Engineer: The target is a bacterial nucleotidyltransferase.

Target sequence: MNQKKDIRWKLRFQNYSKAFALLRLVIEDNEDILTLSDLEKEGLIKRFEFTLELAWKTLKDKMQEDGIIIDKISPKFILKLAYNSQYISDIEIWMAMINDRNLMSHTYNFANFNKVLKALQDTYYFHLETLYLDFIEQDLNE

Starting minibinder sequence: QEEAEQERLLQQVQQILQERPEEMEEVMDPSDLQEILSMEPVTEFDRQLQELAREYRAWLRRQGQ

Structure prediction before any mutation:
Amino acid sequence: MNQKKDIRWKLRFQNYSKAFALLRLVIEDNEDILTLSDLEKEGLIKRFEFTLELAWKTLKDKMQEDGIIIDKISPKFILKLAYNSQYISDIEIWMAMINDRNLMSHTYNFANFNKVLKALQDTYYFHLETLYLDFIEQDLNE
Amino acid sequence: QEEAEQERLLQQVQQILQERPEEMEEVMDPSDLQEILSMEPVTEFDRQLQELAREYRAWLRRQGQ
């Protein structure tokens, strides 16, 4: 029974790991991602959005595995619960990521893309990497 | 270690799908099928997971879901 719950979060984590690796390739190979072409920036935005989606879903699955009761499934609710349950820190950064994702889903505007990409390289990537490293440690220990 | 864990995950998902497909939603949410199937497969794990996801989707469609 518990082994089946273990499978769900670990399968999701496999997808998070793949999405994060694709994001990492661009971020760590470029000193300034704002110099990328418009096409490359669009691709990087997509990679960020997908990685963020998988981040909160992996947290949801892991919290369910750990026995936390989840009454509502939305990105902001799950991230708030994860923060209050000490799975993540810096909740304001995670909320900013969700807000930026929502903004970009409704607007094709390179000024907004550049603002989000700067935040990604300066701040958001570090938090996505920290989450990845935390889950890798948990995956290897289970 | 990671390769051994991936193999464990695939074997268990395959066994559930073969023996008790109605229990598949406990390990692979139907809402996650698009997520799994939309990613480009790079590793053998990716390809096998997508095969299982396609089999589960086919089963769901036969159940009217």

Analyst: All structures here, and all verdicts on whether a substitution helps, harms or preserves binding, are computed rather than measured.

Engineer: What does M39→E do in the first trial?

Analyst: It is predicted to destabilize the complex. The binder's M39 sits in a loop and rests against the target's N15, K18 and F50. The glutamate variant has no reliable pose, so I can only infer that a charge is a poor replacement for nonpolar packing. The starting design remains the incumbent, the best so far.

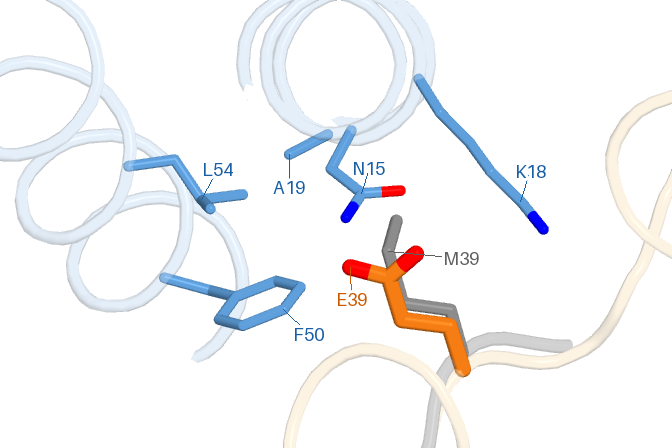
M39→E is overlaid on the earlier design's pose near target N15, K18 and F50, with the old side chain gray, the new one orange and target residues blue. These views use one predicted model apiece and draw its polar contacts as dashes; only those that persist from model to model count as bonds in the text.

Engineer: What about R8→Y, in the binder's first helix?

Analyst: Predicted affinity is essentially unchanged. The arginine forms a salt bridge with target D6 but also lies near the positive target K10, while tyrosine only grazes target Q3. Losing an attraction and a repulsion together may even out. Arginine stays.

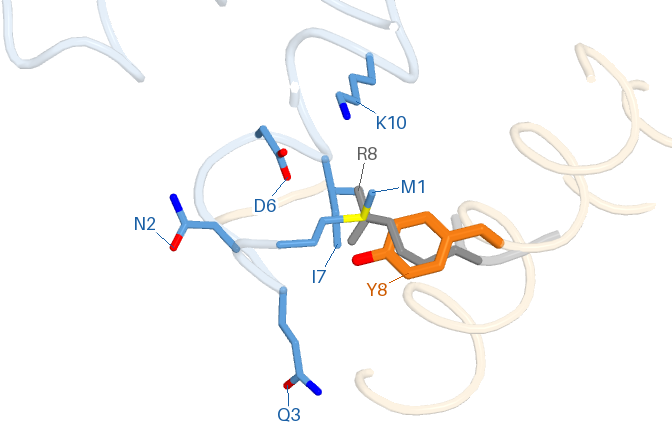
R8→Y is shown with target Q3, D6 and K10.

Engineer: And V27→Y, in helix 2?

Analyst: That variant is far less likely to bind, by the model, and is dropped. Valine nestles against target K4 and I7. With tyrosine the binder cannot be placed with confidence, which suggests that a large ring does not fit there.

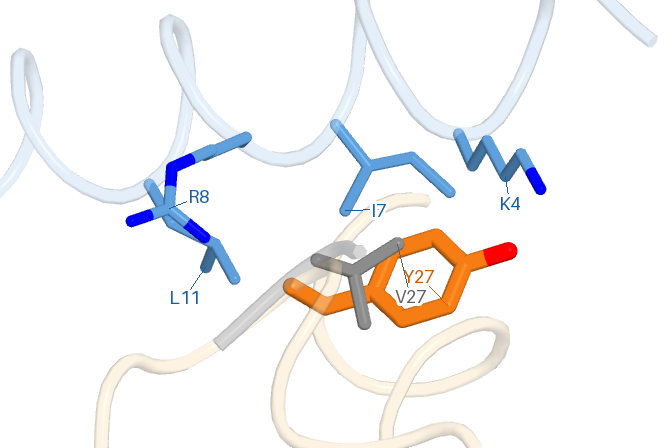
V27→Y is shown with target K4, I7, R8 and L11.

Engineer: How does L9→E fare in helix 1?

Analyst: Predicted affinity decreases sharply, so leucine stays. It lies against target I7, K10 and L11, a largely greasy surface if you include the lysine's carbon stem. No dependable pose emerges for glutamate, probably because burying a charge there is costly.

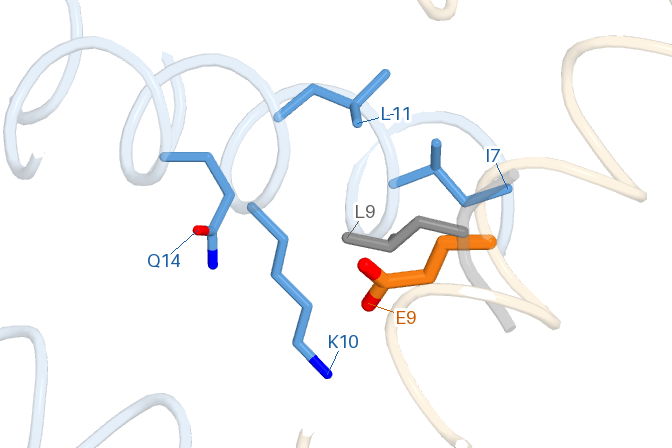
L9→E appears beside target I7, K10 and L11.

Engineer: What happens with Q1→S, at the binder's N-terminus?

Analyst: It is superior by the score and becomes the incumbent. Glutamine and serine both merely brush target L140, so the contacts do not explain the gain.

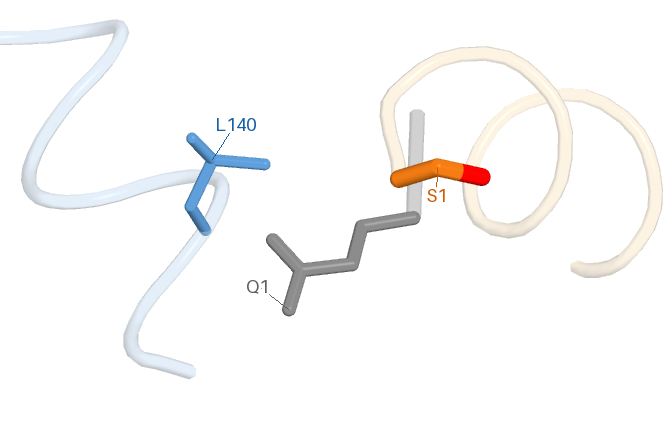
Q1→S is shown near target L140.

Engineer: With S1 in place, what does D32→L do in helix 3?

Analyst: Predicted affinity increases greatly, and the substitution is carried forward. Aspartate forms a salt bridge with target R12, whereas leucine packs against target R8, L11 and R12. The binder's D29 and S31 now engage that R12, by a salt bridge and a hydrogen bond respectively. In exchange, D29 comes near the negative target D61, and binder E25 loses its backbone hydrogen bond to target R8. My inference is that leucine covers a nonpolar patch formed by L11 and the arginine stems, while its neighbors satisfy the charge.

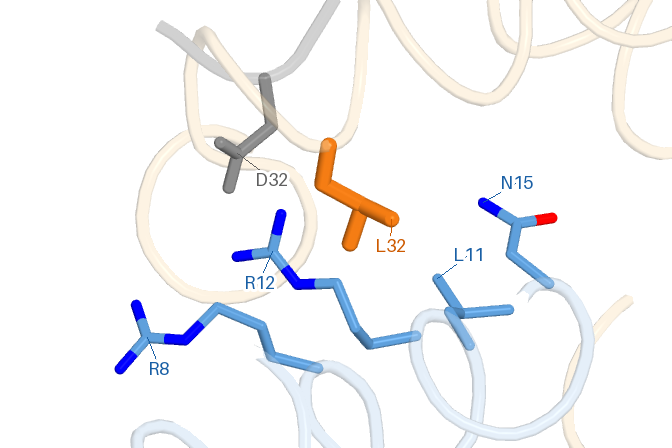
D32→L is shown among target R8, L11 and R12.

Engineer: And E35→A, in the same helix?

Analyst: It is inferior by the score, so glutamate stays. E35 makes salt bridges with target R12 and K57 and leans on target L54, while alanine hardly reaches target N15. Elsewhere, binder M28 gains contact with target L11, but binder L32 leaves target R8, and binder R8 loses its bridge to target D6. The long acidic side chain seems to matter for reaching the basic residues.

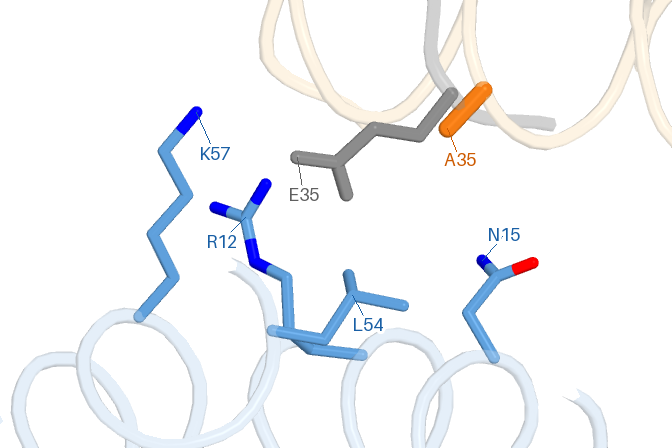
E35→A appears with target R12, N15, L54 and K57.

Engineer: What comes of S31→D, also in helix 3?

Analyst: It is predicted to stabilize the complex, and this variant is the new incumbent. Serine's hydrogen bond to target R12 gives way to salt bridges with target R12 and K57, so charge complementarity is the likely reason. Binder M28 also gains packing on target L11 and binder E35 a hydrogen bond to target N15, though binder I16 loses touch with target K4.

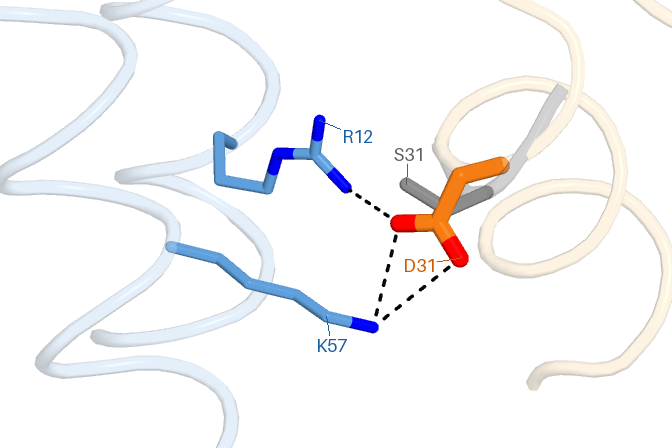
S31→D is shown with target R12 and K57.

Engineer: How about D29→E, in the loop before that helix?

Analyst: The score is about level, so aspartate stays. Both acids pair with target R12 and sit near the like-charged target D61. The longer glutamate also packs against target R8 and forms salt bridges with it and target K60. These extra contacts bring no evident benefit, perhaps because a more flexible side chain costs more to hold in place.

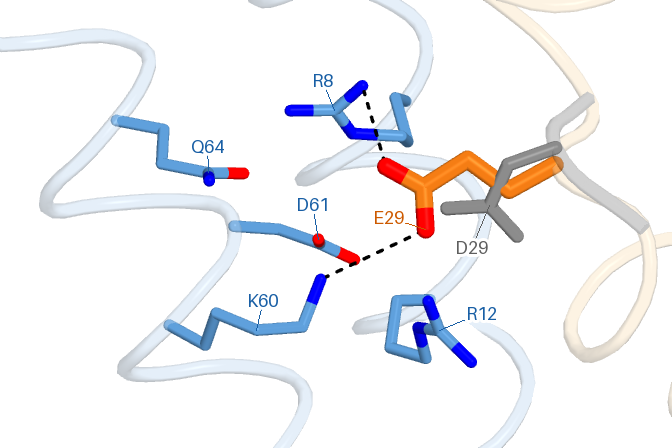
D29→E appears among target R8, R12, K60 and D61.

Engineer: Back in helix 1, what does L9→F give?

Analyst: Predicted affinity decreases, and leucine is retained. In the incumbent it touches target I7 and K10, and phenylalanine adds target L11. However, binder E5 loses its salt bridge to target K10, along with a repulsion from target D139, and binder Q6 loses its hydrogen bond to target Q14. The bulkier ring may push its neighbors out of position.

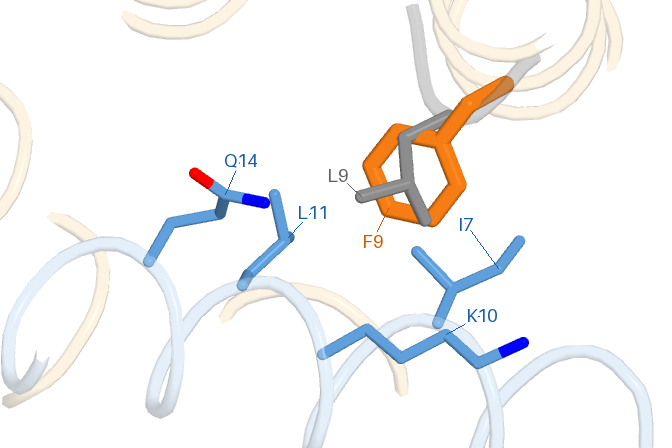
L9→F is shown with target I7, K10, L11 and Q14.

Engineer: And V42→N, in the loop before helix 4?

Analyst: The variant is about as likely to bind, by the model, and is not adopted. Either side chain only skims target K18, so the change in polarity probably has little to act on.

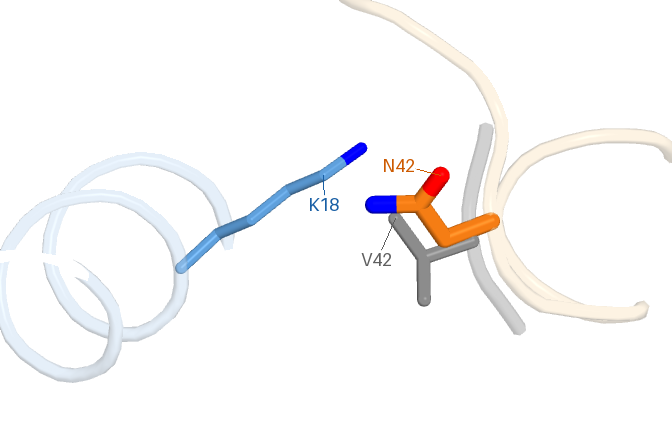
V42→N appears near target K18.

Engineer: What does the trial of L9→Y show?

Analyst: Tyrosine is predicted to destabilize the complex, so leucine stays. It keeps the contact with target K10 and adds a hydrogen bond to target D139, but gives up leucine's packing on target I7. Salt bridges from binder E5 to target K10 and from binder E26 to target K4 also disappear. As with phenylalanine, an aromatic ring seems to disturb more than it contributes.

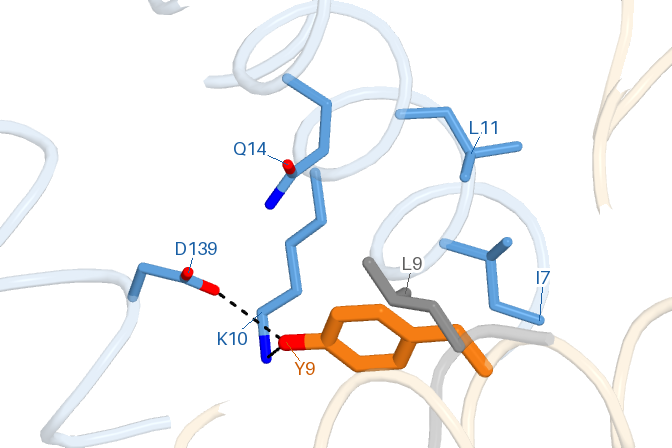
L9→Y is shown with target I7, K10 and D139.

Engineer: What about E2→I, at the start of helix 1?

Analyst: Predicted affinity holds roughly steady, and the incumbent stands. Glutamate scarcely meets target L140, while isoleucine settles against target I136. That nonpolar contact may be too peripheral to matter.

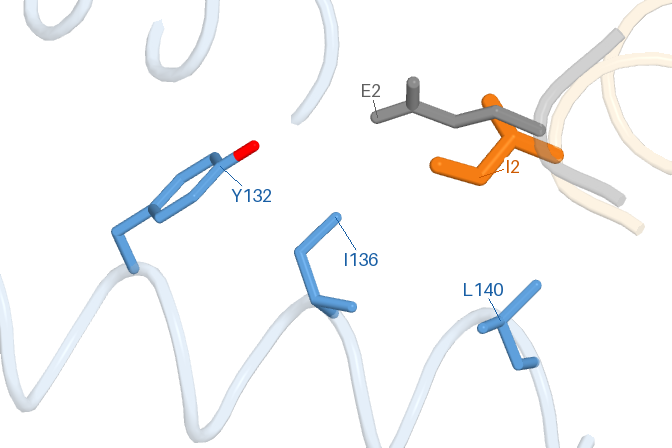
E2→I appears beside target I136 and L140.

Engineer: And Q6→H, a turn further along?

Analyst: It is comparable by the score, so glutamine stays. Histidine preserves the hydrogen bond to target Q14 and adds some packing against it. The two polar side chains appear to do much the same job.

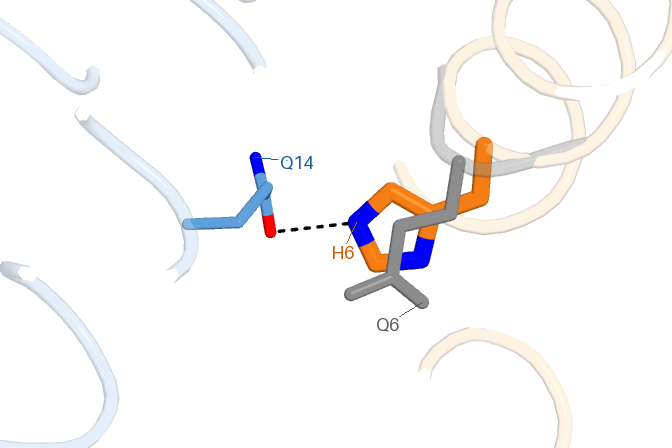
Q6→H is shown with target Q14.

Engineer: How does S1→R compare with the incumbent?

Analyst: It is predicted to leave the complex about as stable, and serine is kept. Serine lightly touches target L140, and arginine finds no lasting partner. That terminal contact therefore seems dispensable.

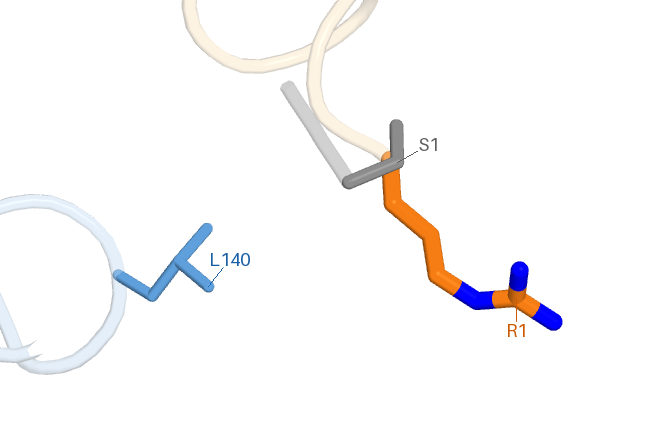
S1→R appears near target L140.

Engineer: What does E40→D do, in the loop after helix 3?

Analyst: Predicted affinity barely moves, so glutamate remains. Both residues hydrogen-bond to target K18 through the backbone, which plausibly makes side-chain length unimportant.

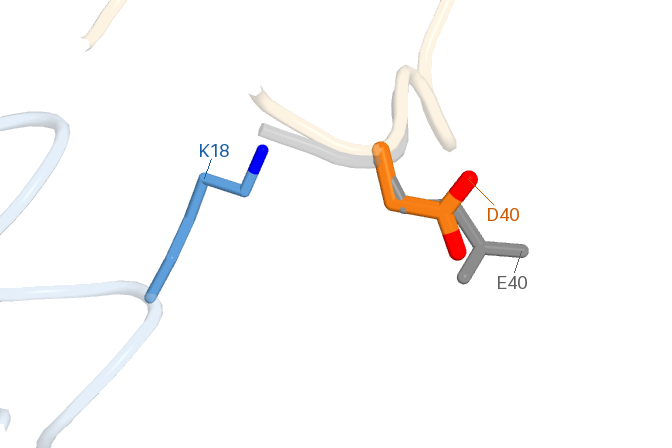
E40→D is shown with target K18.

Engineer: And F45→H, in helix 4?

Analyst: It roughly ties by the score and is not carried forward. Phenylalanine rests on target Q14, whereas histidine makes no consistent contact, and binder Q6 loses its hydrogen bond to Q14 too. This suggests that contacts with Q14 contribute little, and that losing that hydrogen bond does not alone explain the L9→F result.

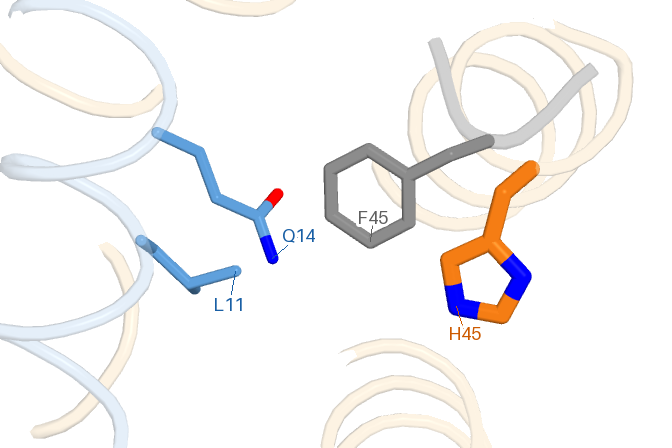
F45→H appears with target L11 and Q14.

Engineer: What happens with L32→K, in helix 3?

Analyst: It is predicted to destabilize the complex severely, so leucine stays. In the incumbent it packs against target L11 and R12, and the lysine variant yields no trustworthy pose. A positive charge beside target R8 and R12 would probably be repelled. Since aspartate is also far inferior to leucine by the score, the site appears to prefer a nonpolar side chain over either charge.

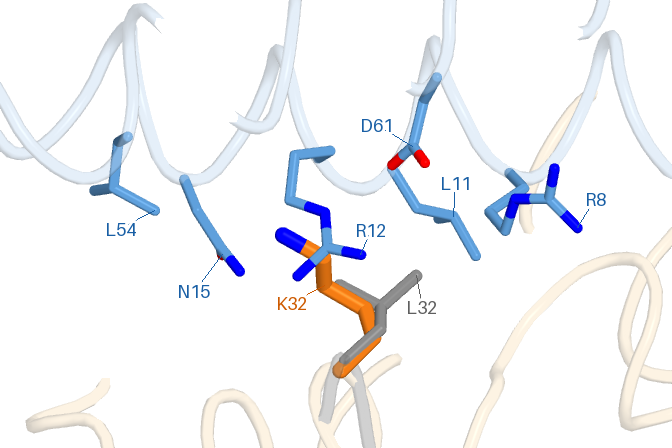
L32→K is overlaid on the earlier design's pose near target R8, L11 and R12.

Engineer: How does E2→F fare in helix 1?

Analyst: By the model, binding is about equally likely, and glutamate stays. Phenylalanine exchanges a glancing contact with target L140 for packing on target I136, as isoleucine does. Binder Q6 gains packing on target Q14, while binder M28 loses it on target L11. Neither nonpolar residue shows an advantage here.

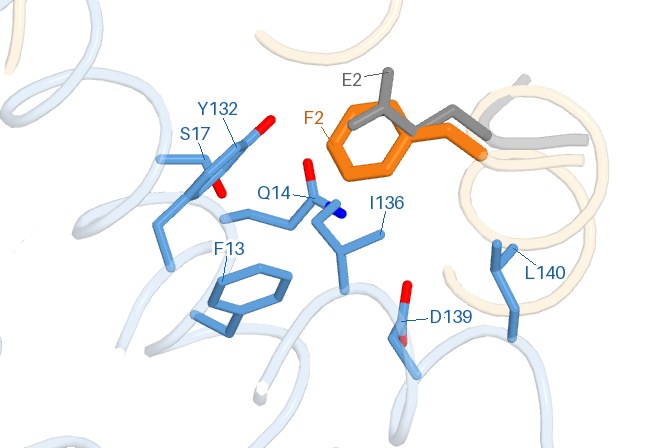
E2→F is shown with target Q14, I136 and L140.

Engineer: Which design ranks best overall?

Analyst: The one carrying Q1→S + S31→D + D32→L. It is far superior to the start by the score, and its interface is predicted with confidence.

Its sequence is: SEEAEQERLLQQVQQILQERPEEMEEVMDPDLLQEILSMEPVTEFDRQLQELAREYRAWLRRQGQ

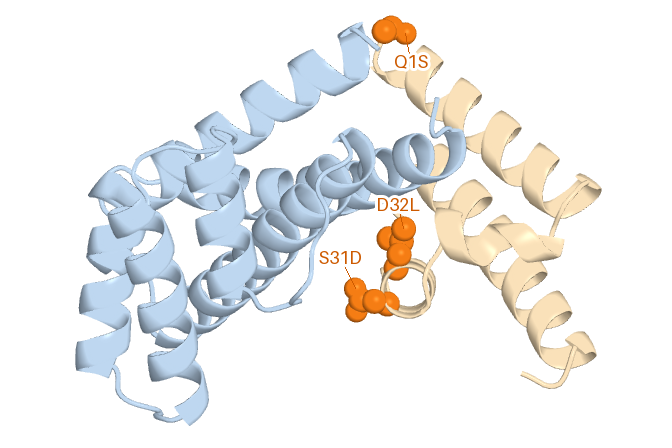
The whole final complex has the target in pale blue, the binder in pale orange and the side chains that differ from the start as orange spheres.

Engineer: So what does this target want from a binder?

Analyst: The predictions favor modestly sized nonpolar side chains against target I7, L11 and the stems of the neighboring basic residues. On the binder, that means leucine at 9 and 32 and valine at 27. Methionine at 39, against target N15, is preferred to glutamate.

They also favor acids at binder positions 31 and 35, where aspartate and glutamate each reach target R12 and K57. Placement matters, because aspartate is favored at 31 yet falls far behind leucine at 32. Binder E23 and E26 pair with target K4, and binder D46 with target K18, though no trial tests those positions.

The predictions argue against charged residues at binder position 32, glutamate at 9 or 39, aromatic rings at 9, tyrosine at 27 and trimming 35 to alanine. Serine or arginine is preferred to glutamine at position 1, for no clear structural reason. The substitutions tried at 2, 6, 8, 29, 40, 42 and 45 make little difference, even where they add contacts.